Mutations in a minibinder against a DUF2384 domain-containing protein

The binder covered a surface near the C-terminus of a DUF2384 domain-containing protein from Pseudomonadota, where nonpolar side chains from several helices lay between loops bearing charged residues. All structures and binding changes came from a prediction model rather than from measurement.

Target sequence: MSTAVFDPVAKSDSPFWQEIGVASRGPRLYAQIEKGLPFKTFKTLSTMTGINQQDLSEIVAIASATLQRRNKAGRFSKDESDRIYRLAHLLDSAIELFEGDRDAAKRWISKPIRGLGGARPVDMIGTYAQSEAVFDLIGRLEHGVFS

Starting binder sequence: MKLEDFENLEDFEKYKKELKEEFGIDLKDREERHEFIEIITAIDPSDEVATEEFRKMRKRAEERKKQ

Predicted complex (target, then binder):
Amino acid sequence: MSTAVFDPVAKSDSPFWQEIGVASRGPRLYAQIEKGLPFKTFKTLSTMTGINQQDLSEIVAIASATLQRRNKAGRFSKDESDRIYRLAHLLDSAIELFEGDRDAAKRWISKPIRGLGGARPVDMIGTYAQSEAVFDLIGRLEHGVFS
Amino acid sequence: MKLEDFENLEDFEKYKKELKEEFGIDLKDREERHEFIEIITAIDPSDEVATEEFRKMRKRAEERKKQ
């Protein structure tokens, strides 16, 4: 039957989401998070952000010993995967803000930001409440700059 | 130009108007948009630092035209 009602947005996922192997939204994303994101997704995000795996695990609130177990197991837990997804979403949103310039986005998410009380955007995705502030800021920047 | 107005976003049109009137920056150029984002979100101590960064933006834009 028609997949257009349910699938056209997922099929049009940007190259970013295709590279990390995660649906950007919708039921496929929910299923991926429930199952647990593969460790490879975390490794790819480490490369894309330029943040080593040890530092990145702290950013997504995964203890060093747990990270080692997840590397061996091949997948993260649901809660860990939700935080990893938020990191991916942050990077994607920053890339969009900088109109596809991944280097500018990578630098920006690691800088202290005035609109975040001096916090770095990457340090603001460990809880839902913090992430709301970051995505709110990005949304306001986009509306102000591109309107 | 006051950096605190960025947090409210109510008056981004005022920001854009001031940028154009004082610095000749209209944010229609990709590099101007990216430089603006970096300047307005930087953890700077004063409006005077931001003003100097906007002056530098204009100079870079003029250099690009001379190519």

The binder had 67 residues, so every residue numbered 97 or higher below belongs to the target. Each step applied a set of mutations to the running best, initially the starting design.

1. R33I and I37V changed binder helix 3, and I43E the following loop. Arg33 had formed a salt bridge with target Glu99 and lain against Val145 and Phe146; Ile37 had touched Leu97, Phe98 and Val145, and Ile43 had touched Pro112. The calculation strongly disfavored the variant and could not place it reliably. Losing a charge pair along with nonpolar bulk was a plausible cause.

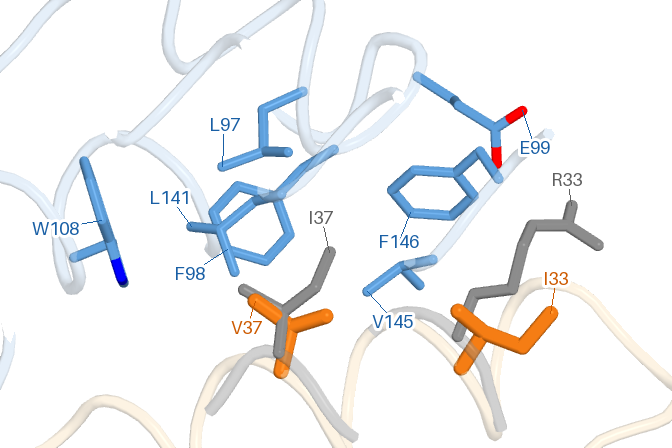
I37V and R33I near target Phe98, Glu99 and Val145, with old side chains gray, new ones orange and target residues blue. Here and below, any dashes link polar atoms that lie close in one sampled model; the text counts only contacts that most of the models share.

2. F12W and K16G in helix 2 were combined with I37V. Phe12 had rested on target Gly144, Lys16 had hydrogen-bonded to the Ser147 backbone, and Ile37 had spanned Leu97, Phe98 and Val145. This was a poorer predicted binder. Trp12 additionally reached Val145, but Gly16 made no lasting contact and Val37 kept only Phe98, suggesting that valine was too short to span the patch.

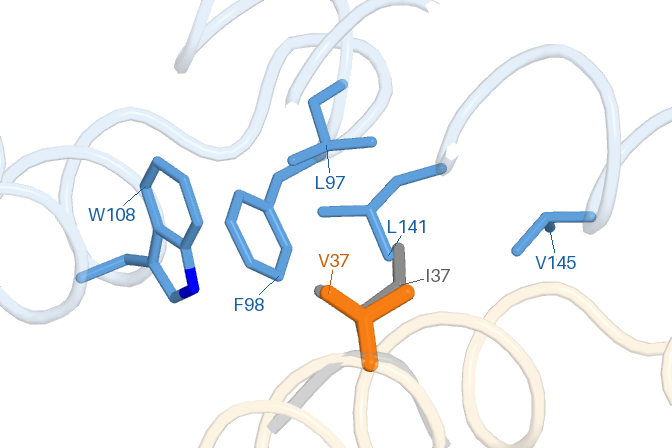
I37V beside target Leu97, Phe98 and Val145.

3. L9F altered a loop residue lying against target Arg140, R33M replaced the partner of Glu99, and I40F enlarged a helix 3 residue that grazed Arg114 and Leu141. Predicted binding was much poorer, with no dependable bound arrangement. Methionine could not keep the salt bridge, and the added rings may have crowded the interface.

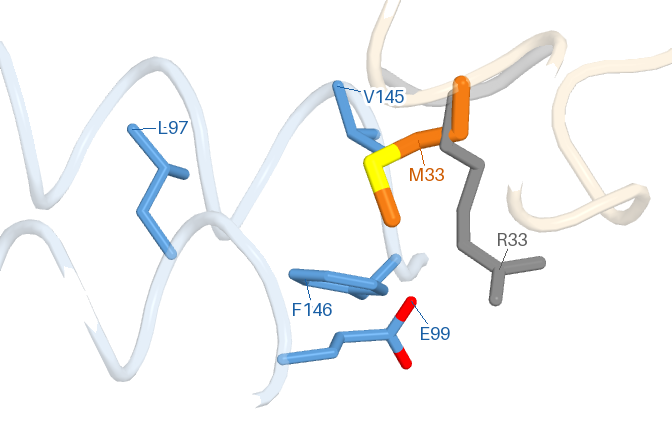
R33M beside target Glu99, Val145 and Phe146.

4. E7Q in helix 1 accompanied H34F and I37L in helix 3. Glu7 had brushed target Arg114 and Arg140. His34 had lain against Phe98 and Glu99, hydrogen-bonding to both, and Ile37 had covered the adjoining nonpolar patch. The set was heavily disfavored, and its position on the target was uncertain. Leucine branches differently from isoleucine and may have fitted less well, as may phenylalanine at 34.

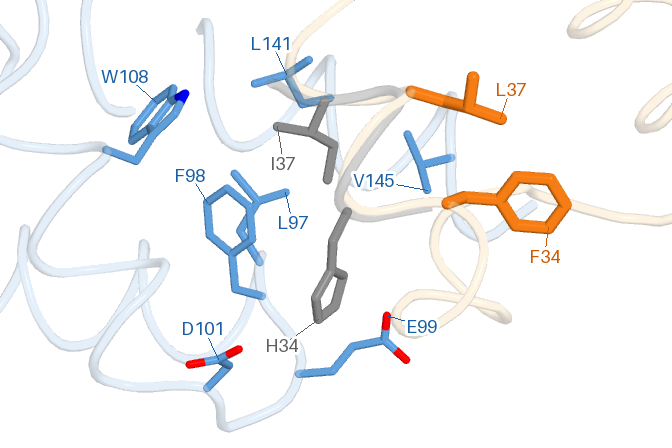
H34F and I37L overlaid on the earlier pose, near target Phe98, Glu99 and Val145.

5. L9Q, F12L and H34Y changed the residues that met target Arg140, Gly144 and the Phe98–Glu99 pair, respectively. A far poorer predicted binder resulted. No trustworthy complex was available to explain why, though tyrosine may have been too bulky and glutamine too polar for their sites.

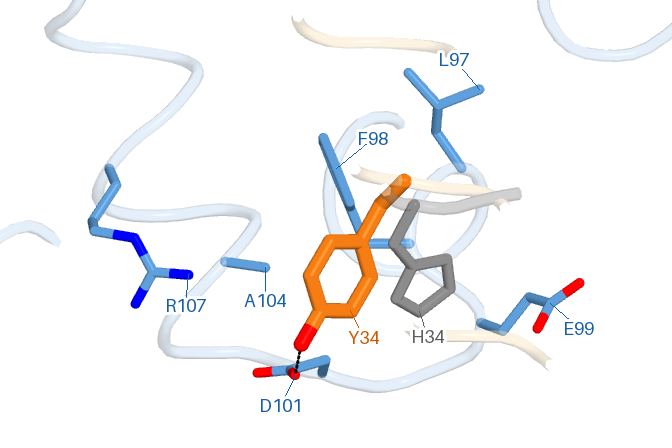
H34Y near target Phe98, Glu99 and Asp101.

6. K16E reversed the charge facing target Ser147, while A42S and D44G altered the loop after helix 3. Ala42 had only skimmed Arg114, and Asp44 had no regular partner. The calculation disfavored the combination. Glu16 lost the hydrogen bond, the new loop residues added little, and binder Phe36 left Val145. Because Ser147 ended the target chain, its terminal carboxylate may have repelled glutamate.

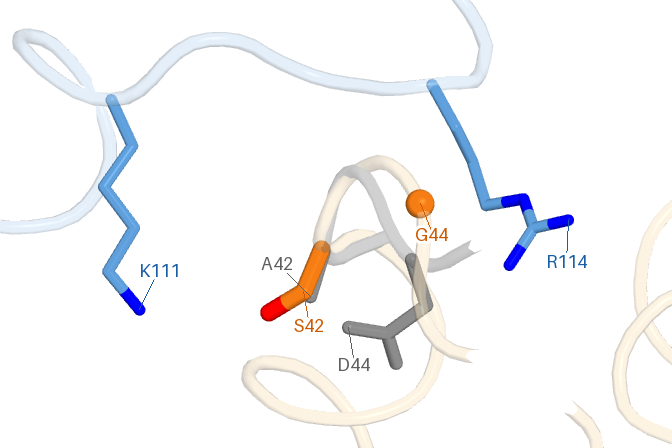
A42S and D44G near target Lys111 and Arg114.

7. L27H and P45A replaced loop residues in marginal contact with target Val145 and Arg114, respectively, and H34D replaced the histidine bonded to Phe98 and Glu99. The variant was strongly disfavored and found no convincing placement. Aspartate would have sat near target Glu99 and Asp101, making charge repulsion a reasonable explanation.

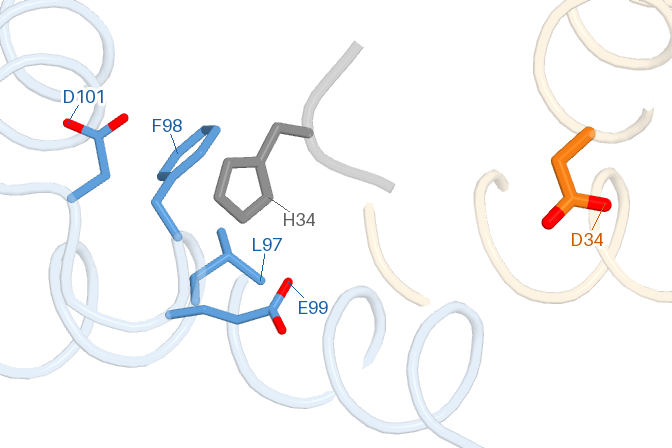
H34D overlaid on the earlier pose, near target Phe98, Glu99 and Asp101.

8. F6L, R30V and T41V were made together. Phe6 had touched target Leu141, and Arg30 had hydrogen-bonded to the Glu99 backbone. Thr41 had nestled against Ile113 and Leu141, bonding to Trp108 and, backbone to backbone, to Arg114. Predicted binding fell sharply, leaving the complex unresolved. Valine resembles threonine in shape but lacks its hydroxyl, so lost hydrogen bonds at both 30 and 41 may have contributed.

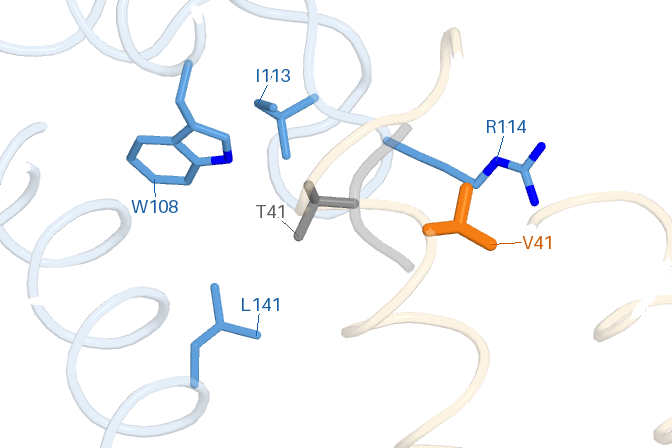
T41V among target Trp108, Ile113, Arg114 and Leu141.

9. L3V shortened a helix 1 residue resting on target Arg114, I37M changed the side chain over Leu97, Phe98 and Val145, and I40E replaced one lightly touching Arg114 and Leu141. This proved a much poorer predicted binder, without a reliable orientation. A carboxylate beside nonpolar Leu141 was probably costly, and flexible methionine may have filled the patch less snugly.

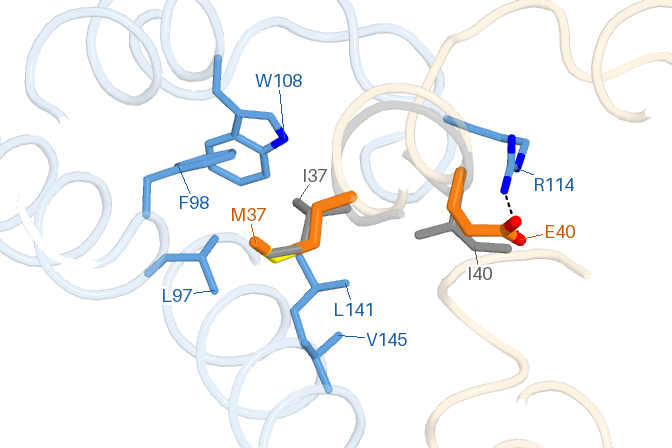
I37M and I40E near target Phe98, Arg114 and Leu141.

10. L3E, R30I and H34G altered the contact with target Arg114 and the hydrogen bonds to Phe98 and Glu99. The calculation disfavored them by a wide margin and gave no clear binding geometry. Glycine offered no side chain to cover Phe98 and may also have destabilized helix 3.

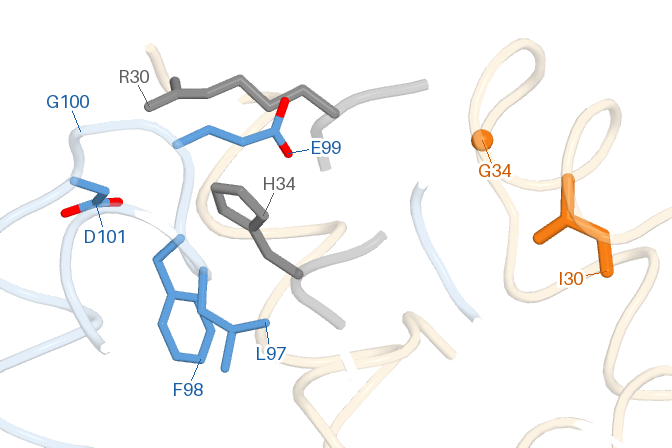
H34G and R30I overlaid on the earlier pose, near target Phe98 and Glu99.

11. F36V trimmed a helix 3 residue lying on target Val145, while I43Y and S46Y put tyrosines in the loop, where Ile43 had met Pro112 and Ser46 had no stable contact. Predicted binding was essentially unchanged, and the starting design remained the running best. Val36 and Tyr46 had no steady partners, and Tyr43 merely grazed Arg114. Gains elsewhere, including a salt bridge from binder Glu38 to Lys111, may have offset the lost packing.

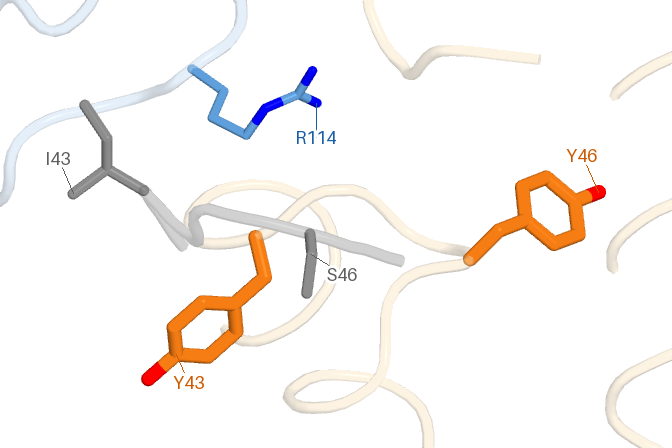
I43Y and S46Y near target Arg114, with the old binder overlaid on the new pose.

12. R33L, H34N and I37H changed the face of helix 3 that had covered target Leu97, Phe98, Glu99, Val145 and Phe146. The outcome was a far poorer predicted binder that could not be positioned with confidence. The likely liabilities were the missing salt bridge and a polar histidine on the nonpolar patch.

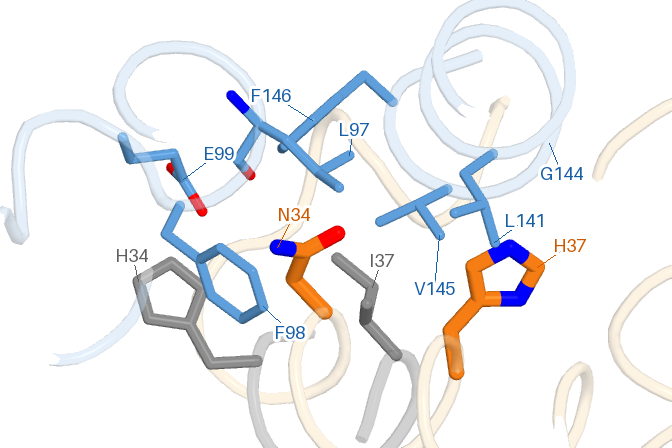
H34N and I37H overlaid on the earlier pose, near target Phe98, Glu99 and Val145.

13. F12V and E13D in helix 2 came with R30K in helix 3. Phe12 had touched target Gly144, Glu13 had no consistent partner, and Arg30 had bonded to the Glu99 backbone. The calculation favored this variant, which became the running best. Val12 still met Gly144, Asp13 stayed free, and Lys30 and Arg33 both packed against Glu99. A closer fit of positive side chains around that acid may have helped, although the contact changes were modest and singled out no mutation.

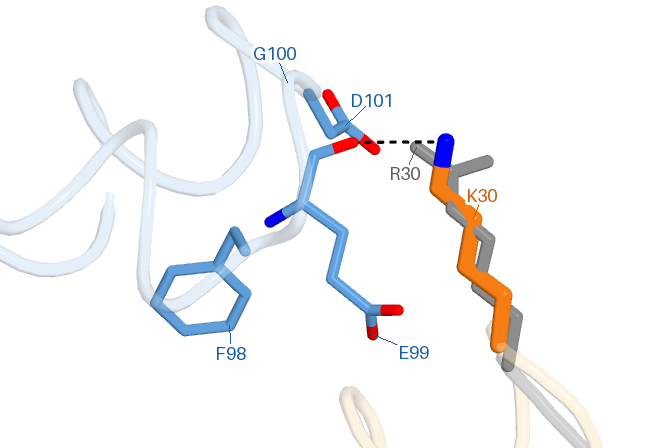
R30K near target Phe98, Glu99 and Asp101.

14. E4D and E7L changed helix 1 residues without steady target contacts in the running best, and A42D changed a loop residue that skimmed Arg114. The result was a better predicted binder, and all three were carried forward. Leu7 settled on target Leu137 and Leu141, Asp42 formed a salt bridge with Lys111, and Asp4 remained unpaired. The binder shifted, bringing Phe6 onto Gly144 and Val145 while Thr41 lost Trp108 and Leu141. New nonpolar packing and charge pairing plausibly outweighed those losses.

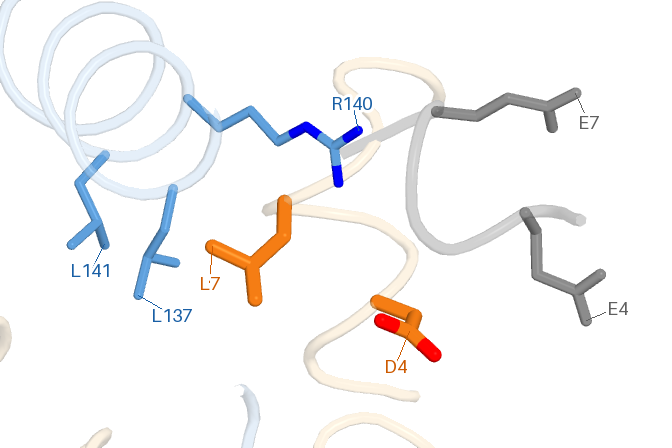
E7L and E4D with target Leu137, Arg140 and Leu141, the old binder overlaid on the new pose.

15. I40W, T41W and D44Y introduced aromatic side chains. Ile40 had by now packed on target Leu141, Thr41 had engaged Lys111, Ile113 and the Arg114 backbone, and Asp44 had formed a salt bridge with Arg114. The set was strongly disfavored, with no credible complex. The tryptophans probably lacked room, and tyrosine removed a complementary charge.

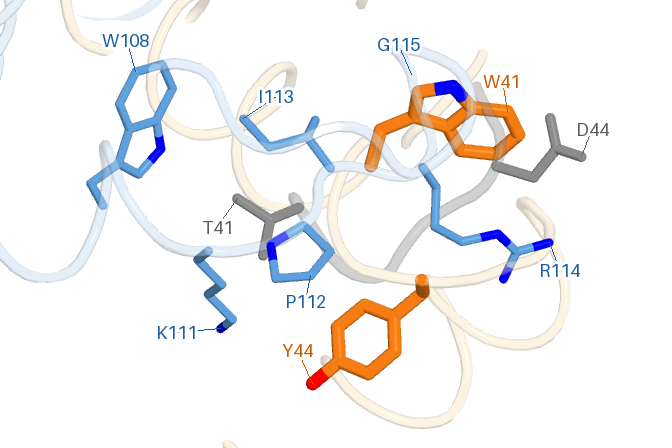
T41W and D44Y overlaid on the earlier pose, near target Lys111, Ile113 and Arg114.

16. H34I replaced the histidine that touched target Phe98 and bonded to Glu99. In the loop, I43A and P45D replaced Ile43, which had brushed Arg114 and Gly115, and Pro45, which had rested on Gly115. The variant was favored and became the running best. Ile34 packed on Phe98 and Asp101, so histidine's hydrogen bond was dispensable here. The backbones of Ala43 and Asp45 bonded to Pro112 and Arg114, respectively, and Asp4 paired with Arg114, while Leu7 moved there from Leu137 and Leu141. A closer-fitting loop may have mattered as much as the isoleucine.

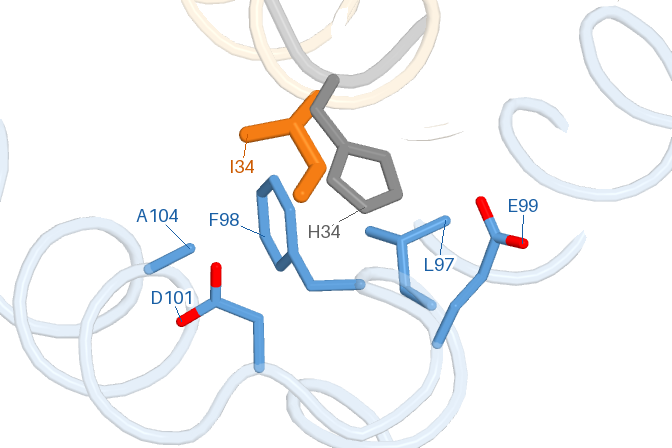
H34I beside target Phe98, Glu99 and Asp101.

17. N8T, R33F and D45A were applied together. Asn8 had grazed target Arg140, Arg33 had paired with Glu99 while lying on Val145 and Phe146, and the Asp45 backbone had bonded to Arg114. This was a poorer predicted binder and was not kept. Ala45 preserved the backbone bond, whereas Phe33 touched Leu97, Glu99 and Val145 but gave up Phe146 and the salt bridge. Nonpolar packing alone apparently did not replace arginine, though binder Phe6 also lost contacts.

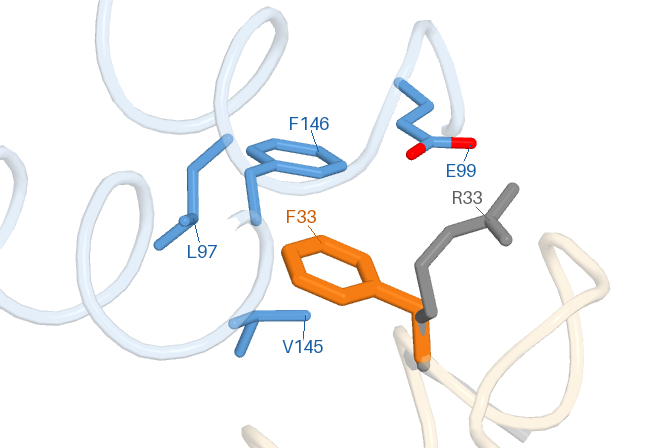
R33F among target Leu97, Glu99, Val145 and Phe146.

The best design overall came from step 16 and was a far better predicted binder than the start, with a confidently modelled interface. It carried E4D, E7L, F12V, E13D, R30K, H34I, A42D, I43A and P45D.

Final binder sequence: MKLDDFLNLEDVDKYKKELKEEFGIDLKDKEERIEFIEIITDADDSDEVATEEFRKMRKRAEERKKQ

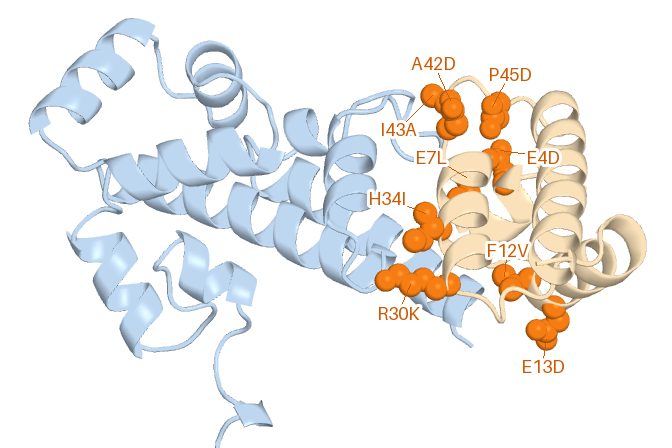
The final complex, with the target pale blue, the binder pale orange and side chains that differ from the start as orange spheres.

Because mutations always came in groups, preferences at single positions remained inferences. The predictions favored a helix 3 with a nonpolar center and polar flanks. Ile37 covered target Leu97, Phe98 and Val145, the positive Lys30 and Arg33 met Glu99, and the small, hydroxyl-bearing Thr41 bonded to Trp108 again in the final complex. Position 34 accommodated histidine or isoleucine against Phe98. Toward the target's C-terminus, the favored designs kept Leu9 against Arg140 and Lys16 as a hydrogen-bond donor to the backbone. Around target Lys111 to Arg114, the predictions favored acidic residues at binder positions 4 and 42, leucines at 3 and 7, and a small residue at 43 in a loop making backbone hydrogen bonds.

The changes to avoid, according to the calculation, were removing the positive charge at binder position 16, 30 or 33, replacing Ile37 or Thr41, and putting an aromatic or acidic side chain at 40. Every variant with phenylalanine, tyrosine, aspartate, asparagine or glycine at 34 was also a much poorer predicted binder.